Mutants of a Nanobody Against the Energy Transducer TonB

The target is the energy transducer TonB from Burkholderiales: MKWLARAMAVGLMMALGVAMASPKVLKKVPPEFPAEAARKGINAGSVKAKLTIGPDGAVTDVEILEAEPKRVFDKASIEALKGWKFEGTGQKETLEIKLVYRNED
The binder is a nanobody, and this is its starting sequence: QVQLVESGGGLVQAGDSLRVSCAGSGFISRFNGLGWFRQAPGKEREFVASIDLLGSTDYADSVRGRFTISRDNAESMMYLQMNSLKPEDTAVYYCAATRADWFVVLTQKYYDYWGQGTQVTVSS

Folding the sequences together gives this model.
């Protein structure tokens, strides 16, 4: 009886950890292609960012981890991602996301 | 409709190298993200490597330094060069792709296009 209760508690904690993979996006703010980049003939880019998502699903922090080309799309990415909202999980979450910019094609 | 087809899997010895390939039926340059995932028996499918439109790569820690992802847009091919193979690398390897302008690189549900898989077996 006593170790059945312990086994259930351990199993529950492990199951909760597995369930927290990827929150769903409820609101997206599209990033703007920077006019300065287009003027310089830069027509594509990618940004990897680490988002901190509050318990209610709001994006509370954006950290640029990588960008190609460097320091071209960073600001546009931060400005857009700060306006995103995810389905809240009741816990603070972090998420690494890739944004890809294309000017045309 | 876009189709992805893997090839190049097989049986090798620990320490060997192997290259698996993924052919796209259309232009793979239209994908913003391409990747490899793998699934060992009794385990969940896991991320291996990705390459984006700009050539930026990501690797799972378990393969970093041993595996290299690359793409050839002209031939509509993606490759995974696997060096220093270990028995733990035994799995079905899947190529995957997304056209989305945003995605979570490490998570399979953000990839919309998948191949059928190619078996890689590494004997000790």

Every structure and every shift in binding described here comes from computer prediction; none was measured at the bench. Residues are numbered sequentially along each chain.

The first mutant carries one change to the starting design, D52N in CDR2. It falls far behind in silico, so the starting design remains the working design. There, the binder's Asp52 hydrogen-bonds to the target's Ser46 and forms a salt bridge with its Lys98. With Asn52, the model no longer places the binder confidently. A likely reason is charge: asparagine is neutral and cannot pair with a lysine as aspartate does.

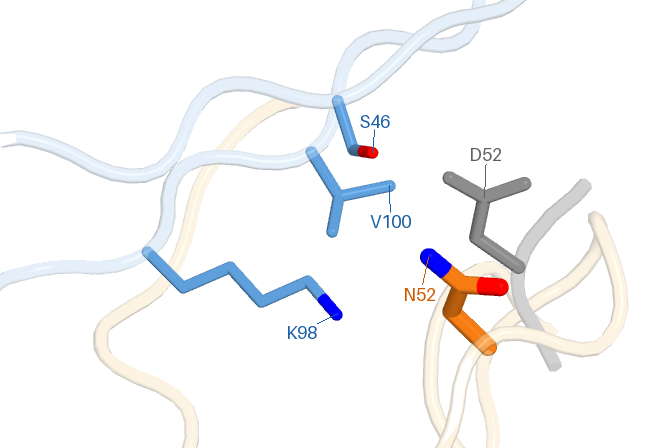
D52N in close-up, with the old side chain in gray, the new one in orange and target residues Ser46, Lys98 and Val100 in blue. In every panel, a dashed line is a polar contact in that particular model; the discussion ignores those that don't recur across predictions.

The next mutant has the change V105N, in CDR3. It greatly underperforms the working design in silico and is dropped. Val105 lies against the target's Lys98, and with Asn105 the predicted placement again becomes unreliable. Asparagine's polar side chain is probably a poorer partner than valine for the carbon chain of that lysine.

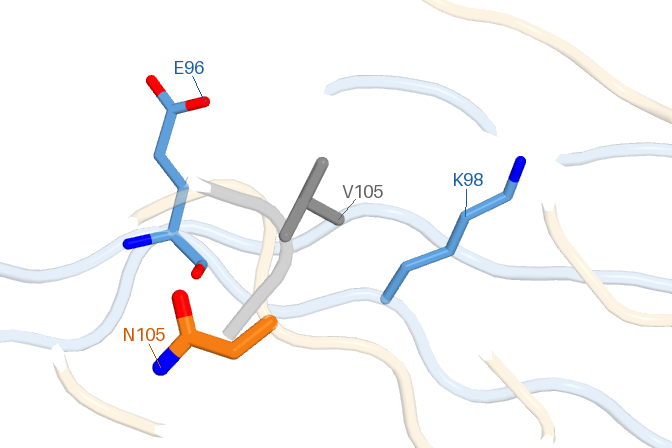
V105N beside target residues Glu96 and Lys98.

Three changes come together in the next mutant: L53S in CDR2, plus F103W and K109E in CDR3. This one outperforms the starting design in silico and becomes the working design, carrying all three forward. Leu53 had packed on the target's Val100 and Arg102; Ser53 hydrogen-bonds to Arg102 instead. Trp103 keeps the backbone pairing and packing with Lys98 that Phe103 had, and adds packing on Val100. Lys109 gives up a hydrogen bond to the backbone of Ser22, while Glu109 makes only slight contact there. Tryptophan's larger aromatic surface may help, but the three changes were not tested apart.

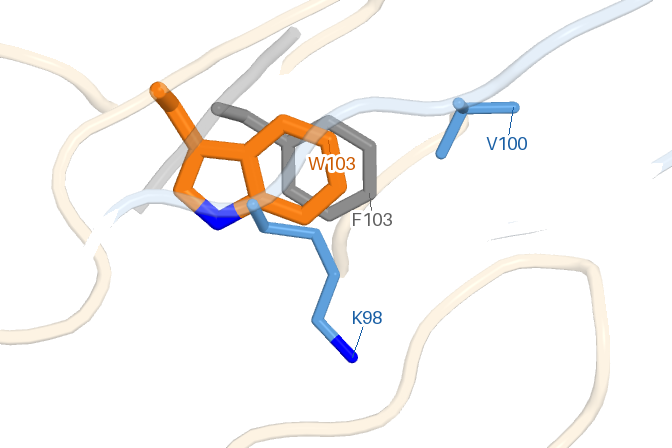
F103W beside target residues Lys98 and Val100.

Another triple mutant combines S29N in CDR1, S53R in CDR2 and E109F in CDR3. In silico it underperforms the working design by a wide margin and is set aside. Arg53 packs on the target's Arg102 but puts like charges close together, a plausible source of strain. Phe109 gains packing on Ala21, Asn29 has no lasting contact, and the binder's Asn32 loses its hydrogen bond to Arg102. The separate effects remain unknown.

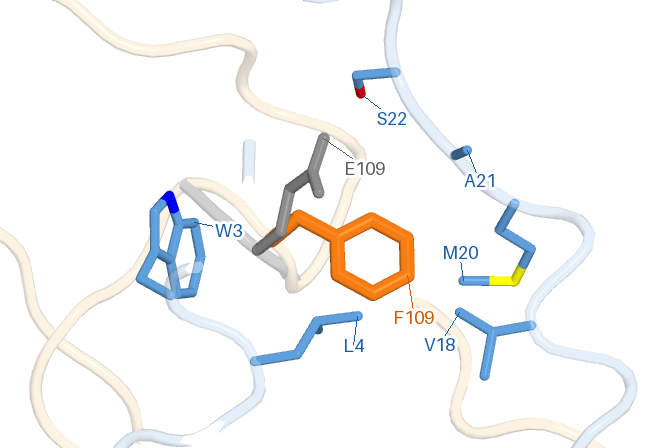
E109F, with the old binder laid onto the new pose, near target residues Trp3, Leu4, Val18, Met20, Ala21 and Ser22.

In the next mutant, S56Y and D58N alter two CDR2 positions. Its predicted binding is far weaker than the working design's, which stays in place. Tyr56 gains a hydrogen bond and packing with the target's Glu68. Asp58, however, had salt bridges with Lys48 and Lys98, and Asn58 retains only a hydrogen bond to Lys48, while the whole pose shifts. The lost negative charge probably matters, although Tyr56 could contribute too.

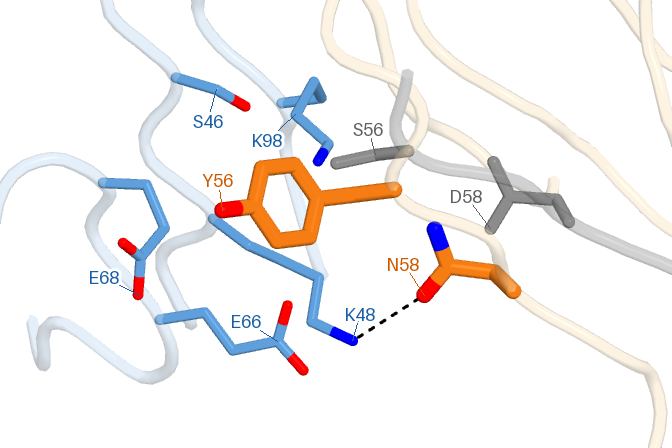
S56Y and D58N among target residues Ser46, Lys48, Glu66, Glu68 and Lys98.

One change in each CDR makes up the next mutant: N32I, S53W and T107Y. It underperforms heavily in silico, and none of the three is kept. Ile32 still packs on the target's Val100 but loses the hydrogen bond to Arg102. Trp53 trades its hydrogen bond to Arg102 for packing on Ala44 and Arg102, and Tyr107 packs on Ser22 and Leu95. The pose shifts despite these new contacts, perhaps because the added bulk does not fit the original arrangement.

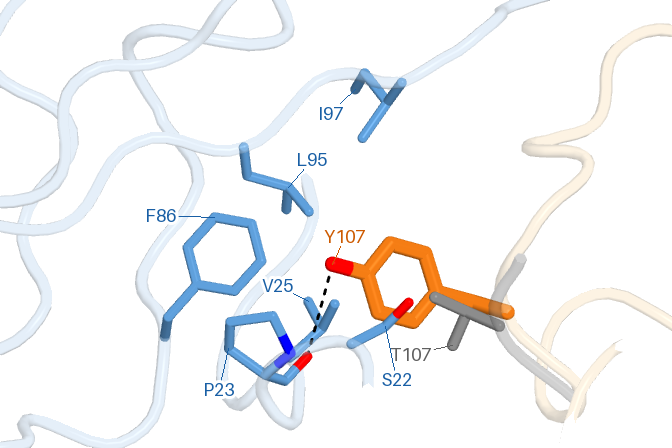
T107Y, with the old binder laid onto the new pose, near target residues Ser22, Pro23, Val25, Phe86, Leu95 and Ile97.

Two CDR3 changes, V105F and Y110R, form the next mutant. Set against the working design, it performs far worse in silico and goes no further. Val105 pairs with the target's Glu96 through the backbone, and Tyr110 lightly touches Pro23, Lys24 and Val25. Neither replacement has a trustworthy predicted position. Arg110 would bring positive charge near Lys24, one possible problem, but the pair cannot be separated.

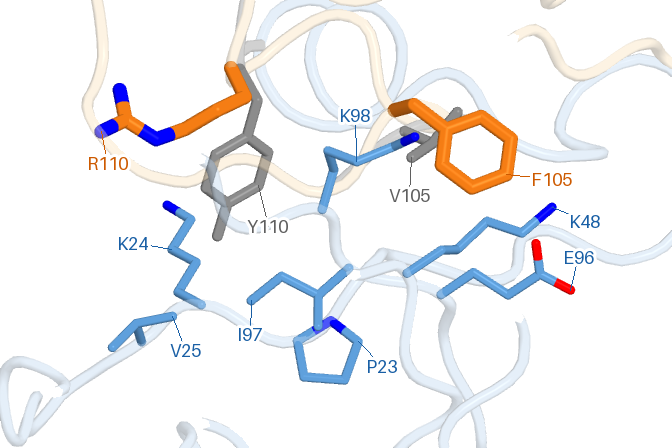
V105F and Y110R, laid onto the earlier design's pose, near target residues Pro23, Lys24, Val25, Lys48, Glu96, Ile97 and Lys98.

The next mutant joins N32W in CDR1 with D101V and E109Y in CDR3. It too lags far behind in silico, leaving the working design unchanged. Asn32 packs on the target's Val100 and hydrogen-bonds to Arg102, Asp101 pairs with Val100 through the backbone, and Glu109 grazes Ala9 and Ser22. No reliable pose is predicted for the mutant, so the contacts do not reveal which change is responsible.

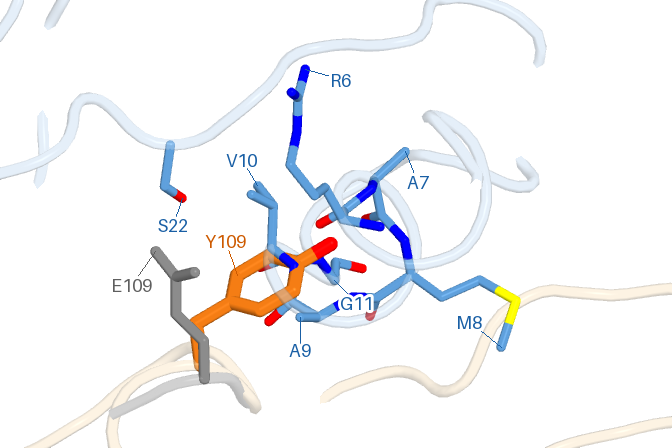
E109Y, laid onto the earlier design's pose, near target residues Arg6, Ala7, Met8, Ala9, Val10, Gly11 and Ser22.

W103D and T107I, both in CDR3, are the changes in the next mutant. Its in silico performance drops far below the working design's, and both are discarded. Trp103 packs on the target's Lys98 and Val100, and Thr107 hydrogen-bonds to Ser22. The model cannot settle on a pose for the mutant. Aspartate could attract Lys98, but it is small and charged, probably a poor substitute for an aromatic ring against Val100.

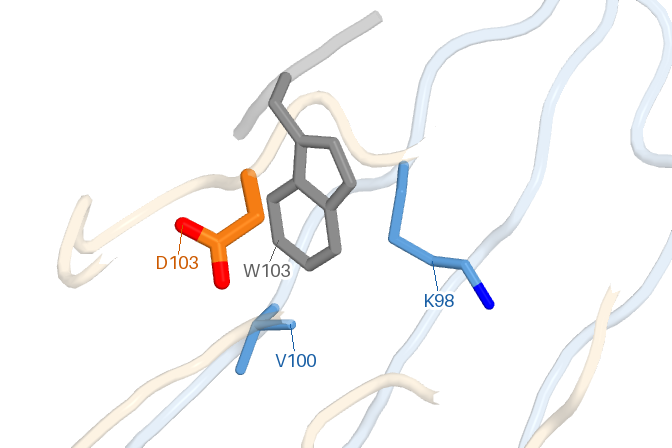
W103D, laid onto the earlier design's pose, near target residues Lys98 and Val100.

The next mutant tests D101F alone, in CDR3. It underperforms by a large margin in silico, so Asp101 stays. Phe101 preserves the backbone hydrogen bond with the target's Val100 and even packs on Leu99, yet the pose shifts. The large ring may be too bulky for this site.

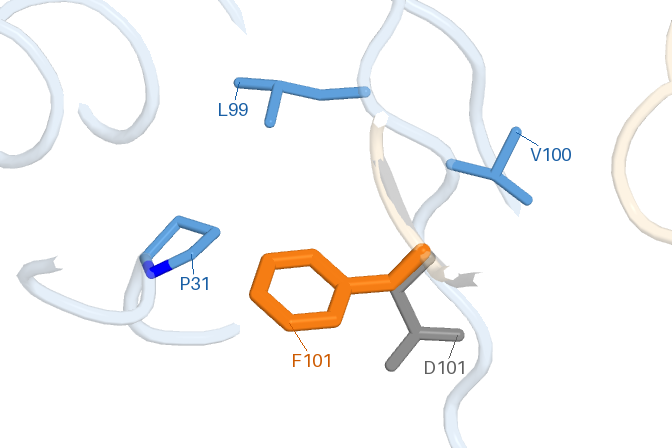
D101F beside target residues Pro31, Leu99 and Val100.

At CDR3 position 105, the next mutant has the single change V105L. It outperforms the previous best in silico, and Leu105 joins the working design. The backbone pairing with the target's Glu96 survives, while the side chain now packs on Lys48, Glu96, Ile97 and Lys98. Leucine's greater nonpolar reach offers a simple explanation. Elsewhere, Ser53 loses its hydrogen bond to Arg102, so the gain comes with a cost.

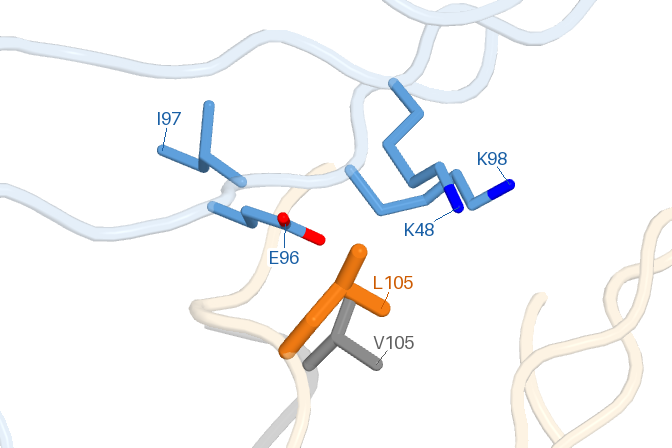
V105L among target residues Lys48, Glu96, Ile97 and Lys98.

The same position changes again in the next mutant, L105P. In silico it is far inferior to the working design, and Leu105 is retained. Pro105 keeps no steady contact with the target, the pose shifts, and the binder's Asp52 loses its hydrogen bond to Ser46. Proline lacks the backbone NH of other residues, which probably hampers pairing along this strand.

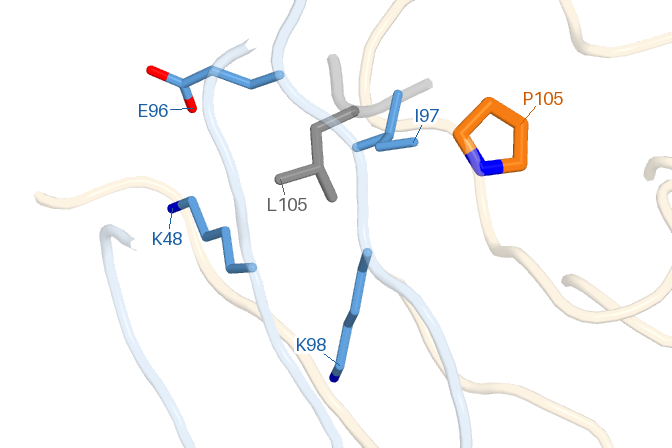
L105P among target residues Lys48, Glu96, Ile97 and Lys98.

In CDR2, the next mutant makes the change L54F. It underperforms greatly in silico and is not adopted. Leu54 packs on the target's Ala44, Gly45, Ser46 and Glu68. Phe54 holds on to Ala44 and picks up Val100, but loses the other three as the pose shifts. The aromatic ring is probably too large for the space leucine fills.

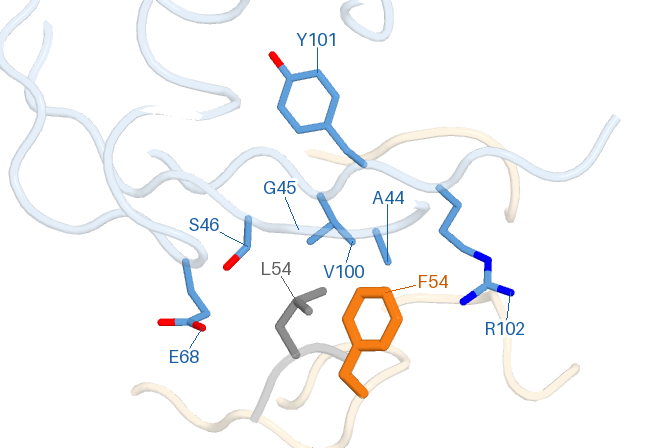
L54F among target residues Ala44, Gly45, Ser46, Glu68, Val100, Tyr101 and Arg102.

Three CDR3 changes, A100S, D101T and V104L, make up the next mutant. In silico it performs about on a par with the working design, which is therefore kept as it was. Ser100, like Ala100, has no steady contact, and Thr101 preserves the backbone pairing with the target's Val100. Leu104 exchanges packing on Ser22 for packing on Phe86, Leu95 and Ile97. Lost packing by Leu54 on Glu68 and Trp102 on Ile97 may offset that nonpolar gain.

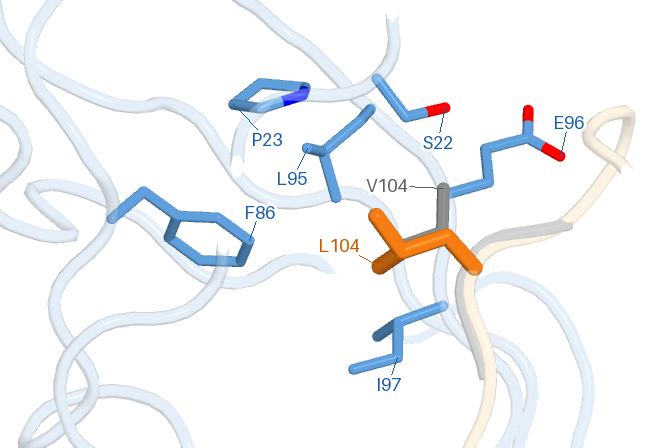
V104L among target residues Ser22, Pro23, Phe86, Leu95, Glu96 and Ile97.

V104L returns in the next mutant, now paired with T107A, also in CDR3. This combination outperforms the working design in silico, and both changes are carried forward. Leu104 packs on the target's Leu95 and Ile97, where its larger nonpolar side chain is a sensible match. Ala107 touches Ser22 as lightly as Thr107 did. Ser53 regains its hydrogen bond to Arg102, although Leu54 loses packing on Glu68. How the benefit divides between the two changes is unresolved.

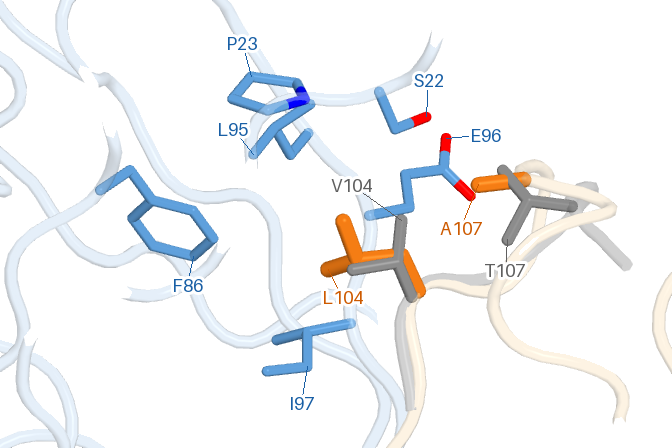
V104L and T107A among target residues Ser22, Pro23, Phe86, Leu95, Glu96 and Ile97.

The next mutant changes one CDR3 residue, Y110L. It ranks far below the working design in silico, so Tyr110 remains. Tyr110 hydrogen-bonds to the backbone of the target's Pro23, whereas Leu110 has no steady contact. Leucine's side chain cannot form hydrogen bonds, which probably explains part of the loss.

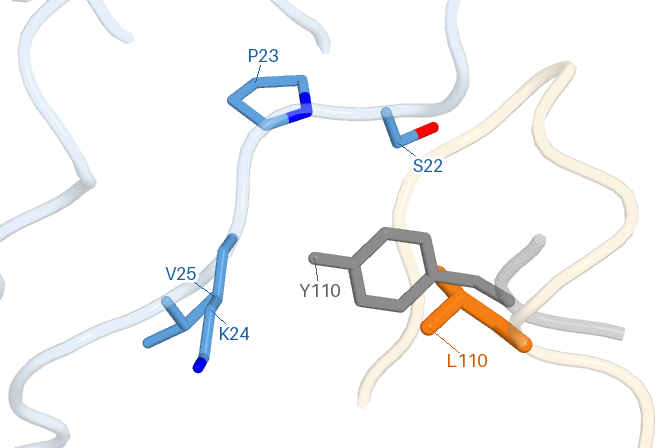
Y110L beside target residues Ser22, Pro23, Lys24 and Val25.

That was the last mutant, and the overall best is the working design with L53S, F103W, V104L, V105L, T107A and K109E. It far outperforms the starting design in silico, with a confidently predicted interface: QVQLVESGGGLVQAGDSLRVSCAGSGFISRFNGLGWFRQAPGKEREFVASIDSLGSTDYADSVRGRFTISRDNAESMMYLQMNSLKPEDTAVYYCAATRADWWLLLAQEYYDYWGQGTQVTVSS

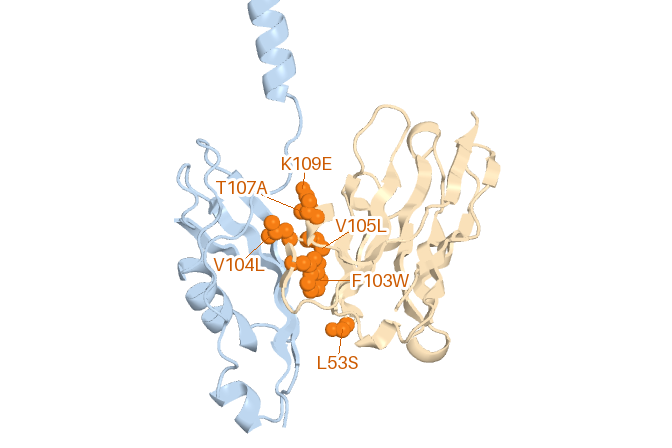
The whole final complex, with the target in pale blue, the binder in pale orange and the side chains that differ from the start as orange spheres.

Taken together, the predictions favor a binder that matches both the charge and the nonpolar surface of this target. In CDR2, keep acids at 52 and 58 to face Lys48 and Lys98; neutral asparagine fared badly at 52 alone and at 58 alongside S56Y. Keep leucine at 54, since phenylalanine displaced the pose. Serine at 53 suits Arg102, while arginine and tryptophan there appeared only in failing combinations.

In CDR3, the predictions favor tryptophan at 103 and leucine at 105, over Lys98 and its neighbors. Avoid asparagine or proline at 105; phenylalanine is less certain, having been tried only with Y110R. Leucine at 104 suits Leu95 and Ile97, though its own share of the gain is unproven. Tyrosine at 110 should stay for its hydrogen bond to Pro23. Position 101 needs its backbone pairing with Val100 and disfavors phenylalanine, while threonine was tolerated in a combination. Trp102, never varied, packs on Val25, Lys28, Trp84 and Ile97 and is best left alone. At 107, small alanine is acceptable, and the bulkier tyrosine and isoleucine are doubtful. Glutamate at 109 ends up hydrogen-bonded to the backbone of Ser22, but its separate value was never isolated.